An antibody Fv against a fungal cytochrome c oxidase subunit

The starting design is an antibody Fv of 233 residues, modelled against a largely helical face of a cytochrome c oxidase subunit from Basidiomycota. Its heavy-chain loops cover one part of this face, while its light-chain loops gather around an acidic loop alongside.

The target, possibly a single domain of the subunit: MSDSSEQKSYTLQTASFDARFPNQNQTKHCWQNYVDYHRCINAKGEDFVPCKQFFRAYNSLCPNEWIAKWDEQRESNSFPASLEP

The starting design: VH: EVQLVQSGAEVKKPGSSVKVSCKASGGNFRHDVISWVRQAPGQGLEWMGVILPKRGTTNYAQKFQGRVTITADESTSTAYMELSSLRSEDTAVYYCARRLLGKFEPPGIYWGQGTLVTVSS VL: NFMLTQPHSVSESPGKTVTISCTRSSGKIEYSSIQWYQQRPGSAPTTVIYENNKRPSGVPDRFSGSIDSSSNSASLTISGLKTEDEADYYCQSFLLSRLITVFGGGTKLTVL

Predicted structure:
Amino acid sequence: MSDSSEQKSYTLQTASFDARFPNQNQTKHCWQNYVDYHRCINAKGEDFVPCKQFFRAYNSLCPNEWIAKWDEQRESNSFPASLEP
Amino acid sequence: EVQLVQSGAEVKKPGSSVKVSCKASGGNFRHDVISWVRQAPGQGLEWMGVILPKRGTTNYAQKFQGRVTITADESTSTAYMELSSLRSEDTAVYYCARRLLGKFEPPGIYWGQGTLVTVSS
Amino acid sequence: NFMLTQPHSVSESPGKTVTISCTRSSGKIEYSSIQWYQQRPGSAPTTVIYENNKRPSGVPDRFSGSIDSSSNSASLTISGLKTEDEADYYCQSFLLSRLITVFGGGTKLTVL
């Protein structure tokens, strides 16, 4: 049977939630990894291997629009949390 | 299995453009980093630029800024490098290289087979 | 940015051990992610070390990578040299946050 498909990943359903954010835990995971990446590279340097795990996670989990917004906030010194280690 | 297959060799005249393709299989192309590197005869590896397909973000080496364009097509898992205003010193083998960065991919860096571009009058 | 400097050439006899250095001009090598590529004549490069000291599947354990903070350098060490190890070797660092790549100039290894 093919499900194989159907893009499974399917199913971001719009029950009573915004379908772009199917649950709050995944939003927190995206945010935490984004913040942890930038704290890590600020502490250790841009090419420090252990920081890459956080990049891998947030790049996979976060919508492009959120990343772009947060990147803009960091560049303009308006990011809403401390990025100091 | 991770593979990168590049388009075939090209012979070009000065002033023209070349577009080299790099088709990836295996892994998660969307989340990877694709770099373009060239090697003139008898010379070392020279970085040209890079793209992150998920975001479309690129960065180019200063030497090539204004002449190089790197793009990616997620639907075909193919990256492209176009170099314009070709000169004889652009004769080189052009490589794509892929760094796996997907959350569930083992880290690794893989190279295409290379594409010879010859620029001659 | 910074530069990665390699010796132009090294040579050694079969069965012996060779070390190829890669010195970082500024910033600390111990916070770096250094890759090593092997390129045999006429062939595409292949990865022999990534992330300082990790070997891809299929690369023999006689290839090893290391970092030395006192000299601010990375090293590729090849023990039990074989004639097929004769190749050019490149070190490389990648700045993920800025998407910038830095290559060393390359080292020609001759196995005599």

All structures and changes in binding described here are predictions, not measurements. Residues are numbered sequentially along each chain, not by an antibody convention.

In CDR-H2, heavy-chain Lys54 and Arg55 reach the target between Asn59 and Asp71. CDR-H3 lies over target Phe55 and Arg56, and brings heavy-chain Arg99 near the like charge of target Lys52. CDR-L1 and CDR-L3 meet the target loop containing Glu46, Asp47 and Phe48. Each trial starts from the best design so far, called the working design, and is compared with it.

Trial 1 makes the heavy-chain replacement His31→Tyr in CDR-H1, where the histidine only grazes target Asn59 and Ser60. The replacement is predicted to be advantageous and enters the working design. The tyrosine packs against target Ser60, and heavy-chain Leu101 gains contact with target Arg56. In this setting, the larger ring may close a small gap.

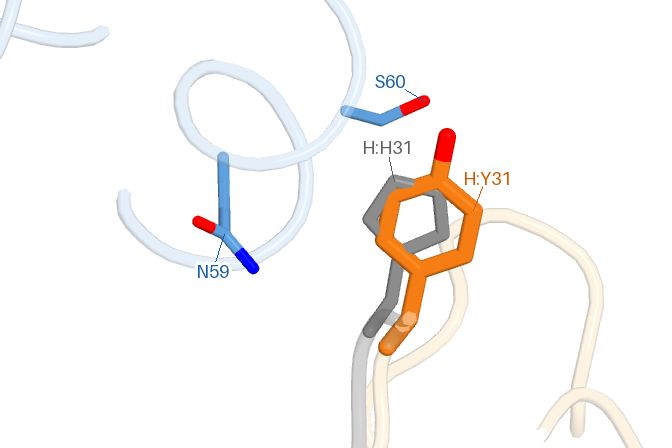
Heavy-chain His31→Tyr beside target Asn59 and Ser60, with the old side chain gray, the new one orange and target residues blue. Each close-up shows one of several predicted models, with close polar atoms joined by dashes; only those that persist from model to model count as bonds in the text.

Trial 2 tests heavy-chain Arg55→His. The arginine rests on target Ile67 and forms a salt bridge with target Asp71. The change is predicted to be severely damaging, so arginine stays. The variant cannot be placed reliably on the target, but a shorter, mostly uncharged histidine would probably struggle to supply that bridge.

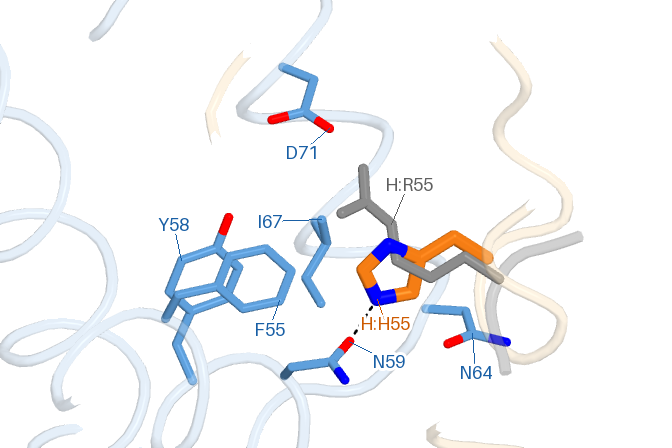
Heavy-chain Arg55→His, with target residues including Asn64, Ile67 and Asp71.

Trial 3 moves next door, to heavy-chain Lys54→Ile. The lysine lies against target Asn59 and Asn64, hydrogen bonding to the latter and to the target backbone at Asn59 and Cys62. This too is predicted to be severely damaging and is set aside. No dependable pose emerges. A likely explanation is that the branched hydrocarbon of isoleucine cannot donate hydrogen bonds to this polar patch.

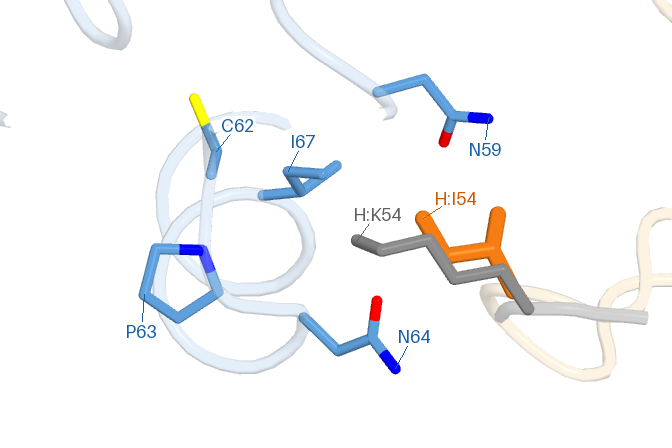
Heavy-chain Lys54→Ile, with the variant laid onto the earlier pose near target Asn59, Cys62 and Asn64.

Trial 4 introduces heavy-chain Leu52→Asp, at a CDR-H2 position that just brushes target Phe55. Because it is predicted to be damaging, leucine is retained. The aspartate finds no lasting partner on the target, and heavy-chain Leu101 loses its packing against target Arg56. Although it makes little contact itself, the original leucine may help to position CDR-H3.

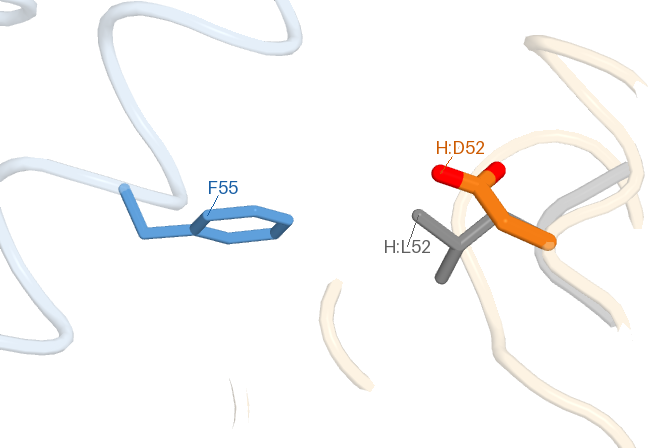
Heavy-chain Leu52→Asp near target Phe55.

Trial 5 turns to CDR-L3 with light-chain Leu95→Ser. The leucine packs against target Glu46 and Asp47. Serine is predicted to be damaging and is not kept. It hydrogen bonds to target Asp47, but light-chain Ser93 loses its own bond to that residue, while light-chain Leu96 gains contact with target Lys52. The new hydrogen bond thus seems only to replace an existing one, at the cost of the leucine's packing.

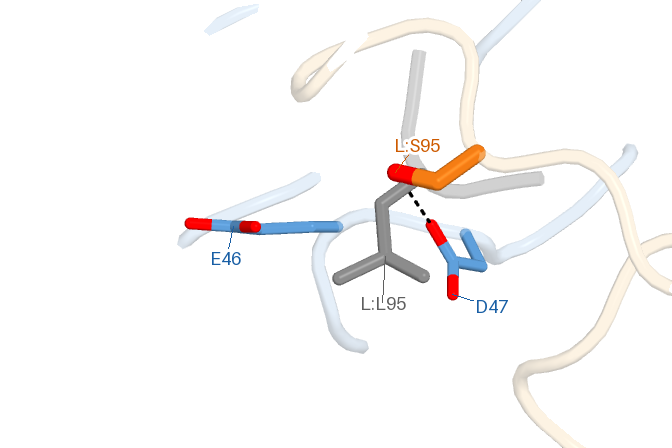
Light-chain Leu95→Ser with target Glu46 and Asp47.

Trial 6 combines heavy-chain Leu100→Glu with light-chain Ser33→Glu. The leucine, in CDR-H3, lightly touches target Arg56; the serine, in CDR-L1, contacts target Asp47 and hydrogen bonds to target Lys52. The pair is predicted to be tolerated, with no clear gain, and the working design stands. Light-chain Glu33 packs against target Val49 and forms a salt bridge with target Lys52, whereas heavy-chain Glu100 makes no steady contact. A gain and a loss may cancel, or both replacements may matter little.

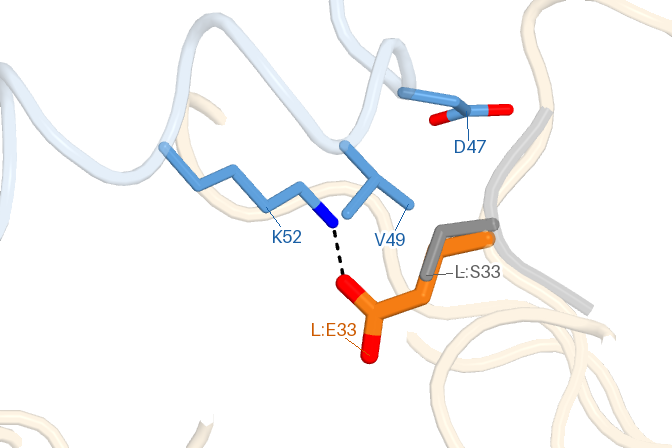
Light-chain Ser33→Glu with target Asp47, Val49 and Lys52.

Trial 7 makes heavy-chain Leu101→Met, where CDR-H3 rests on target Phe55 and Arg56. Methionine is predicted to be advantageous and is carried forward. It touches the same residues; elsewhere, light-chain Leu96 gains contact with target Lys52 and heavy-chain Lys103 loses its packing against target Ser60. These contacts do not clearly explain the gain, though a flexible, unbranched side chain may fit the surface more closely.

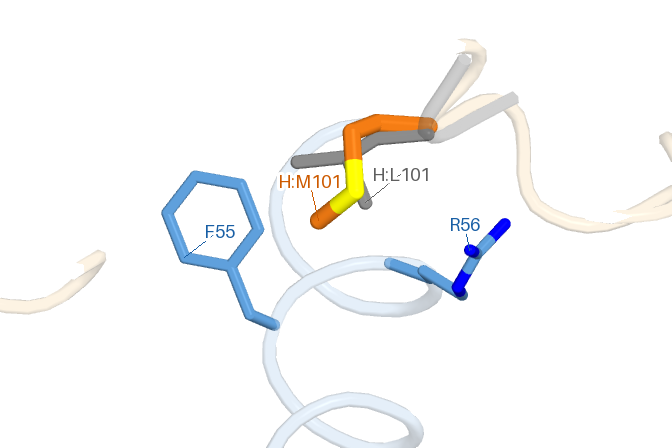
Heavy-chain Leu101→Met with target Phe55 and Arg56.

Trial 8 tests light-chain Ser32→Tyr in CDR-L1, where the serine scarcely reaches target Asp47 and Val49. Predicted binding is essentially unchanged, so the replacement is tolerated but not adopted. The ring lies against target Glu46 and Asp47, and its neighbours gain hydrogen bonds to the latter. However, heavy-chain Leu100 and Gly102 lose backbone hydrogen bonds to target Arg56, which may offset the additions.

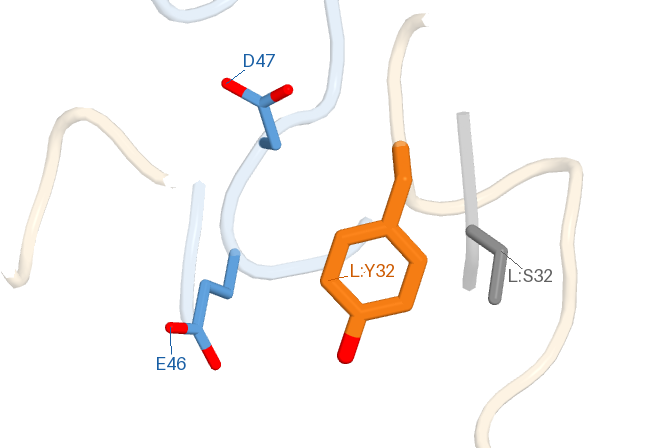
Light-chain Ser32→Tyr with target Glu46 and Asp47.

Trial 9 reverses a charge in CDR-H3 with heavy-chain Lys103→Glu. The lysine packs against target Ala57. The reversal is predicted to be tolerated, without benefit, and lysine remains. Glutamate touches target Ala57 and Arg56 but forms no salt bridge, suggesting that charge matters little here.

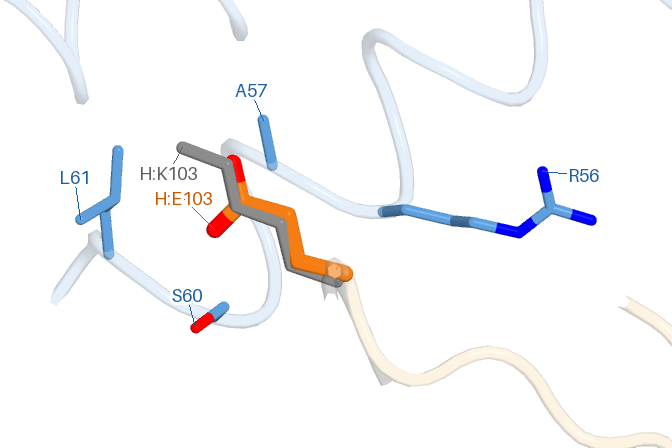
Heavy-chain Lys103→Glu with target Arg56, Ala57, Ser60 and Leu61.

Trial 10 pairs the light-chain replacements Tyr31→Leu and Glu51→Pro. The tyrosine lies against target Lys44 and Phe48, sharing a backbone hydrogen bond with the latter, and the glutamate, in CDR-L2, touches target Val49. Together they are predicted to be damaging, and neither is kept. The Fv shifts: the leucine meets target Gly45 and Glu46, the proline only skims target Asp47, and heavy-chain Lys54 loses its bond to target Cys62 as CDR-H2 takes up other contacts. Either the missing ring or proline's constrained backbone could be responsible.

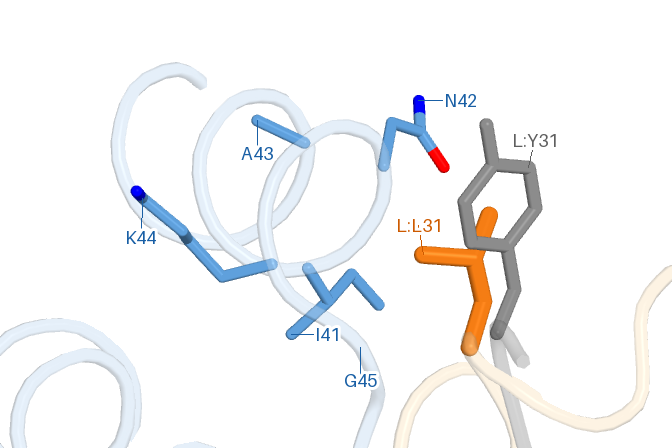
Light-chain Tyr31→Leu, with the earlier binder laid onto the new pose near target Ile41, Lys44 and Gly45.

Trial 11 combines heavy-chain Arg99→Glu with light-chain Ser33→Asp. Both old residues lie near target Lys52, the arginine as a like charge and the serine as a hydrogen bond partner. The combination is predicted to be advantageous, and both replacements join the working design. Each new carboxylate forms a salt bridge with that lysine, and the aspartate also packs against target Val49. Heavy-chain backbone hydrogen bonds are gained at target Asn59 and lost at target Arg56. Turning repulsion into attraction probably explains the gain, but neither replacement can be credited alone.

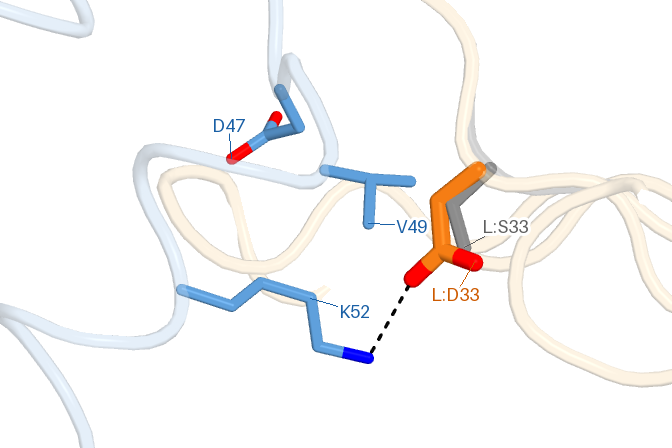
Light-chain Ser33→Asp with target Asp47, Val49 and Lys52.

Trial 12 makes light-chain Leu95→Asn, at a leucine that now rests on target Asp47. The replacement is predicted to be severely damaging and is discarded. Asparagine holds no steady contact, the pose moves, and the heavy chain loses hydrogen bonds to target Asn59 and Asn64. Taken with the serine variant, this suggests that nonpolar bulk here helps to seat the Fv, even beside an acidic loop.

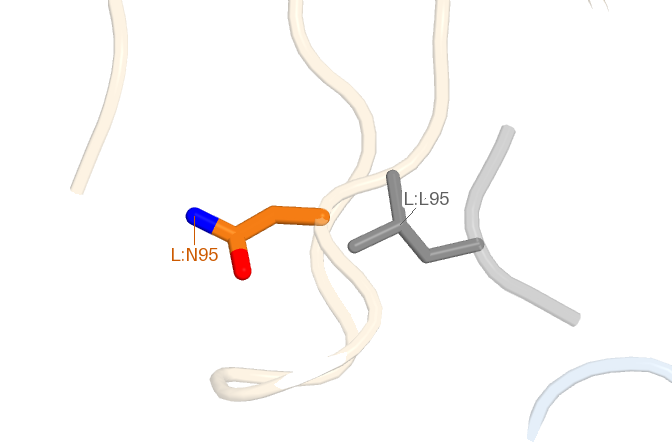
Light-chain Leu95→Asn, with the earlier binder laid onto the new pose and no target residue near enough to draw.

Trial 13 restores an earlier residue with heavy-chain Tyr31→His. The tyrosine now packs against target Asn59 and Ser60, and its backbone hydrogen bonds to the asparagine. Histidine is predicted to be tolerated, leaving binding about level, so tyrosine stays. The histidine preserves the backbone bond and the packing against target Ser60, and heavy-chain Lys54 regains packing against target Asn64. Tyrosine's earlier advantage apparently depends on context, fading once the smaller ring also reaches the target.

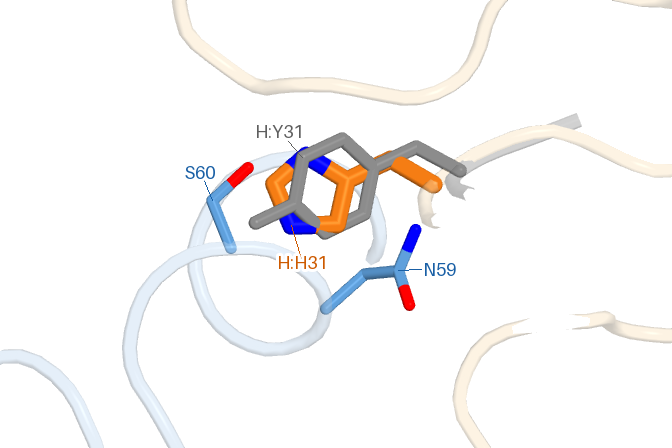
Heavy-chain Tyr31→His with target Asn59 and Ser60.

Trial 14 joins the heavy-chain replacements Arg55→Leu and Met101→Leu. The arginine still engages target Ile67 and Asp71, while the methionine spans target Lys52, Phe55 and Arg56. The pair is predicted to be severely damaging, and the working design is unchanged. Heavy-chain Leu55 touches target Asn64 instead, heavy-chain Leu101 hardly reaches target Arg56, and the salt bridge from heavy-chain Glu99 to target Lys52 disappears. Losing the bridge to target Asp71 and loosening the central packing may both contribute, in unknown shares.

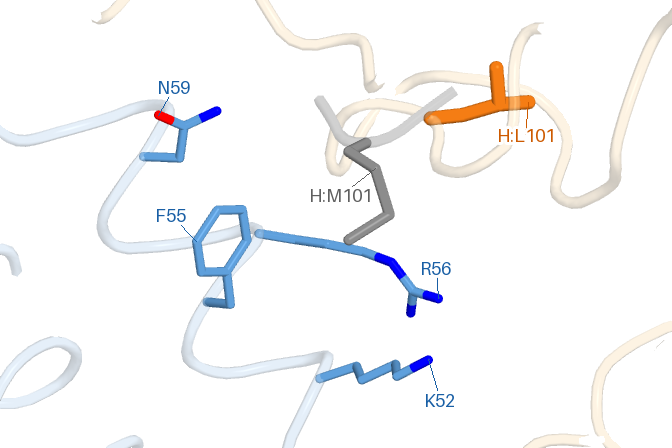
Heavy-chain Met101→Leu with target Lys52, Phe55, Arg56 and Asn59.

Trial 15 tests heavy-chain Gly102→Tyr in CDR-H3, where glycine makes only glancing contact with target Arg56 and Ser60. The added bulk is predicted to be tolerated but brings no advantage, and it is not retained. Tyrosine packs against target Ser60 and bonds through its backbone to target Arg56, while heavy-chain Phe104 reaches target Leu61. Heavy-chain Tyr31 and Met101 lose their backbone bonds to target Asn59, perhaps balancing these gains.

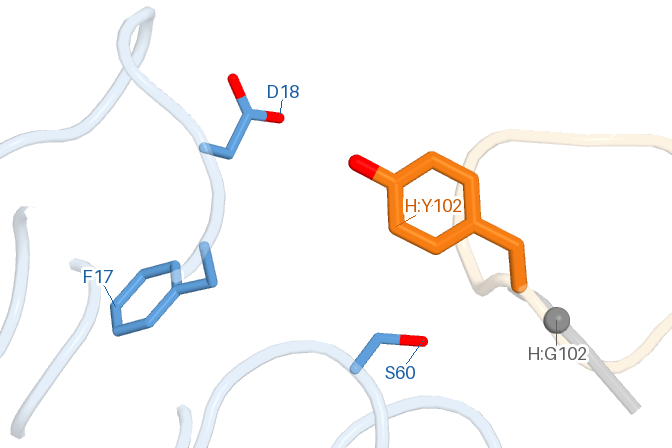
Heavy-chain Gly102→Tyr with target Phe17, Asp18 and Ser60.

Trial 16 combines heavy-chain Glu99→Arg with light-chain Tyr31→Leu. The glutamate pairs with target Lys52, and the tyrosine lies against target Lys44 and Phe48. This combination is predicted to be damaging and is left out. Leucine keeps the tyrosine's contacts, but arginine again puts a positive charge near target Lys52, against which heavy-chain Met101 no longer packs. Renewed repulsion is a plausible cause, although a cost from losing the ring cannot be excluded.

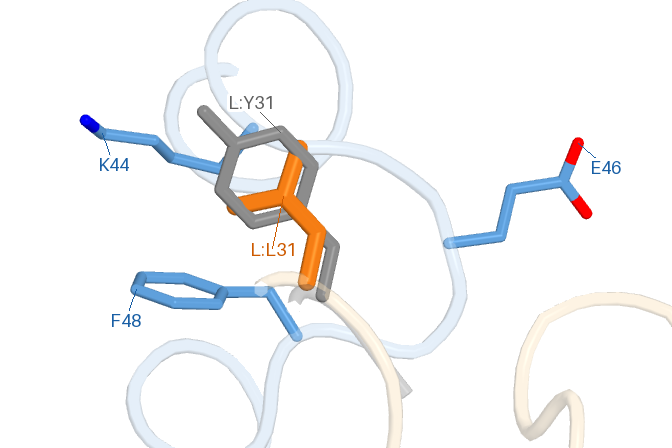
Light-chain Tyr31→Leu with target Lys44, Glu46 and Phe48.

The best design of the series is the working design from trial 11, carrying heavy-chain His31→Tyr, Arg99→Glu and Leu101→Met with light-chain Ser33→Asp. Relative to the start, this set is predicted to be strongly advantageous, and the interface is modelled with confidence.

Its sequence: VH: EVQLVQSGAEVKKPGSSVKVSCKASGGNFRYDVISWVRQAPGQGLEWMGVILPKRGTTNYAQKFQGRVTITADESTSTAYMELSSLRSEDTAVYYCARELMGKFEPPGIYWGQGTLVTVSS VL: NFMLTQPHSVSESPGKTVTISCTRSSGKIEYSDIQWYQQRPGSAPTTVIYENNKRPSGVPDRFSGSIDSSSNSASLTISGLKTEDEADYYCQSFLLSRLITVFGGGTKLTVL

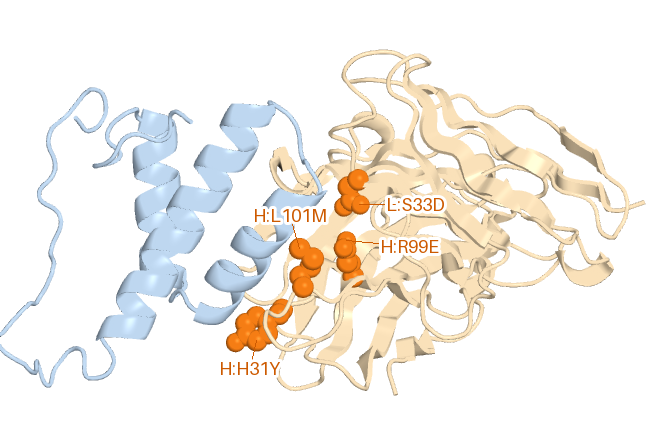
The whole final complex, with the target pale blue, the binder pale orange and side chains that differ from the start as orange spheres.

Against this target, the predictions favor acidic side chains around target Lys52, supplied by heavy-chain Glu99 and light-chain Asp33 and Glu51, beside a flexible methionine at heavy-chain 101 over target Phe55 and Arg56. In CDR-H2 they favor long, basic residues: heavy-chain Lys54 for the polar patch around target Asn64, and heavy-chain Arg55 for target Ile67 and Asp71. Leucine is preferred at heavy-chain 52 and light-chain 95. Light-chain Tyr31 appears worth keeping, though it is replaced only alongside other changes. Heavy-chain 31 accepts tyrosine or histidine in the final setting, and heavy-chain 102 and 103 and light-chain 32 show some latitude. The predictions argue against a positive charge near target Lys52, shorter neutral substitutes for the basic CDR-H2 pair, and polar substitutes for either leucine.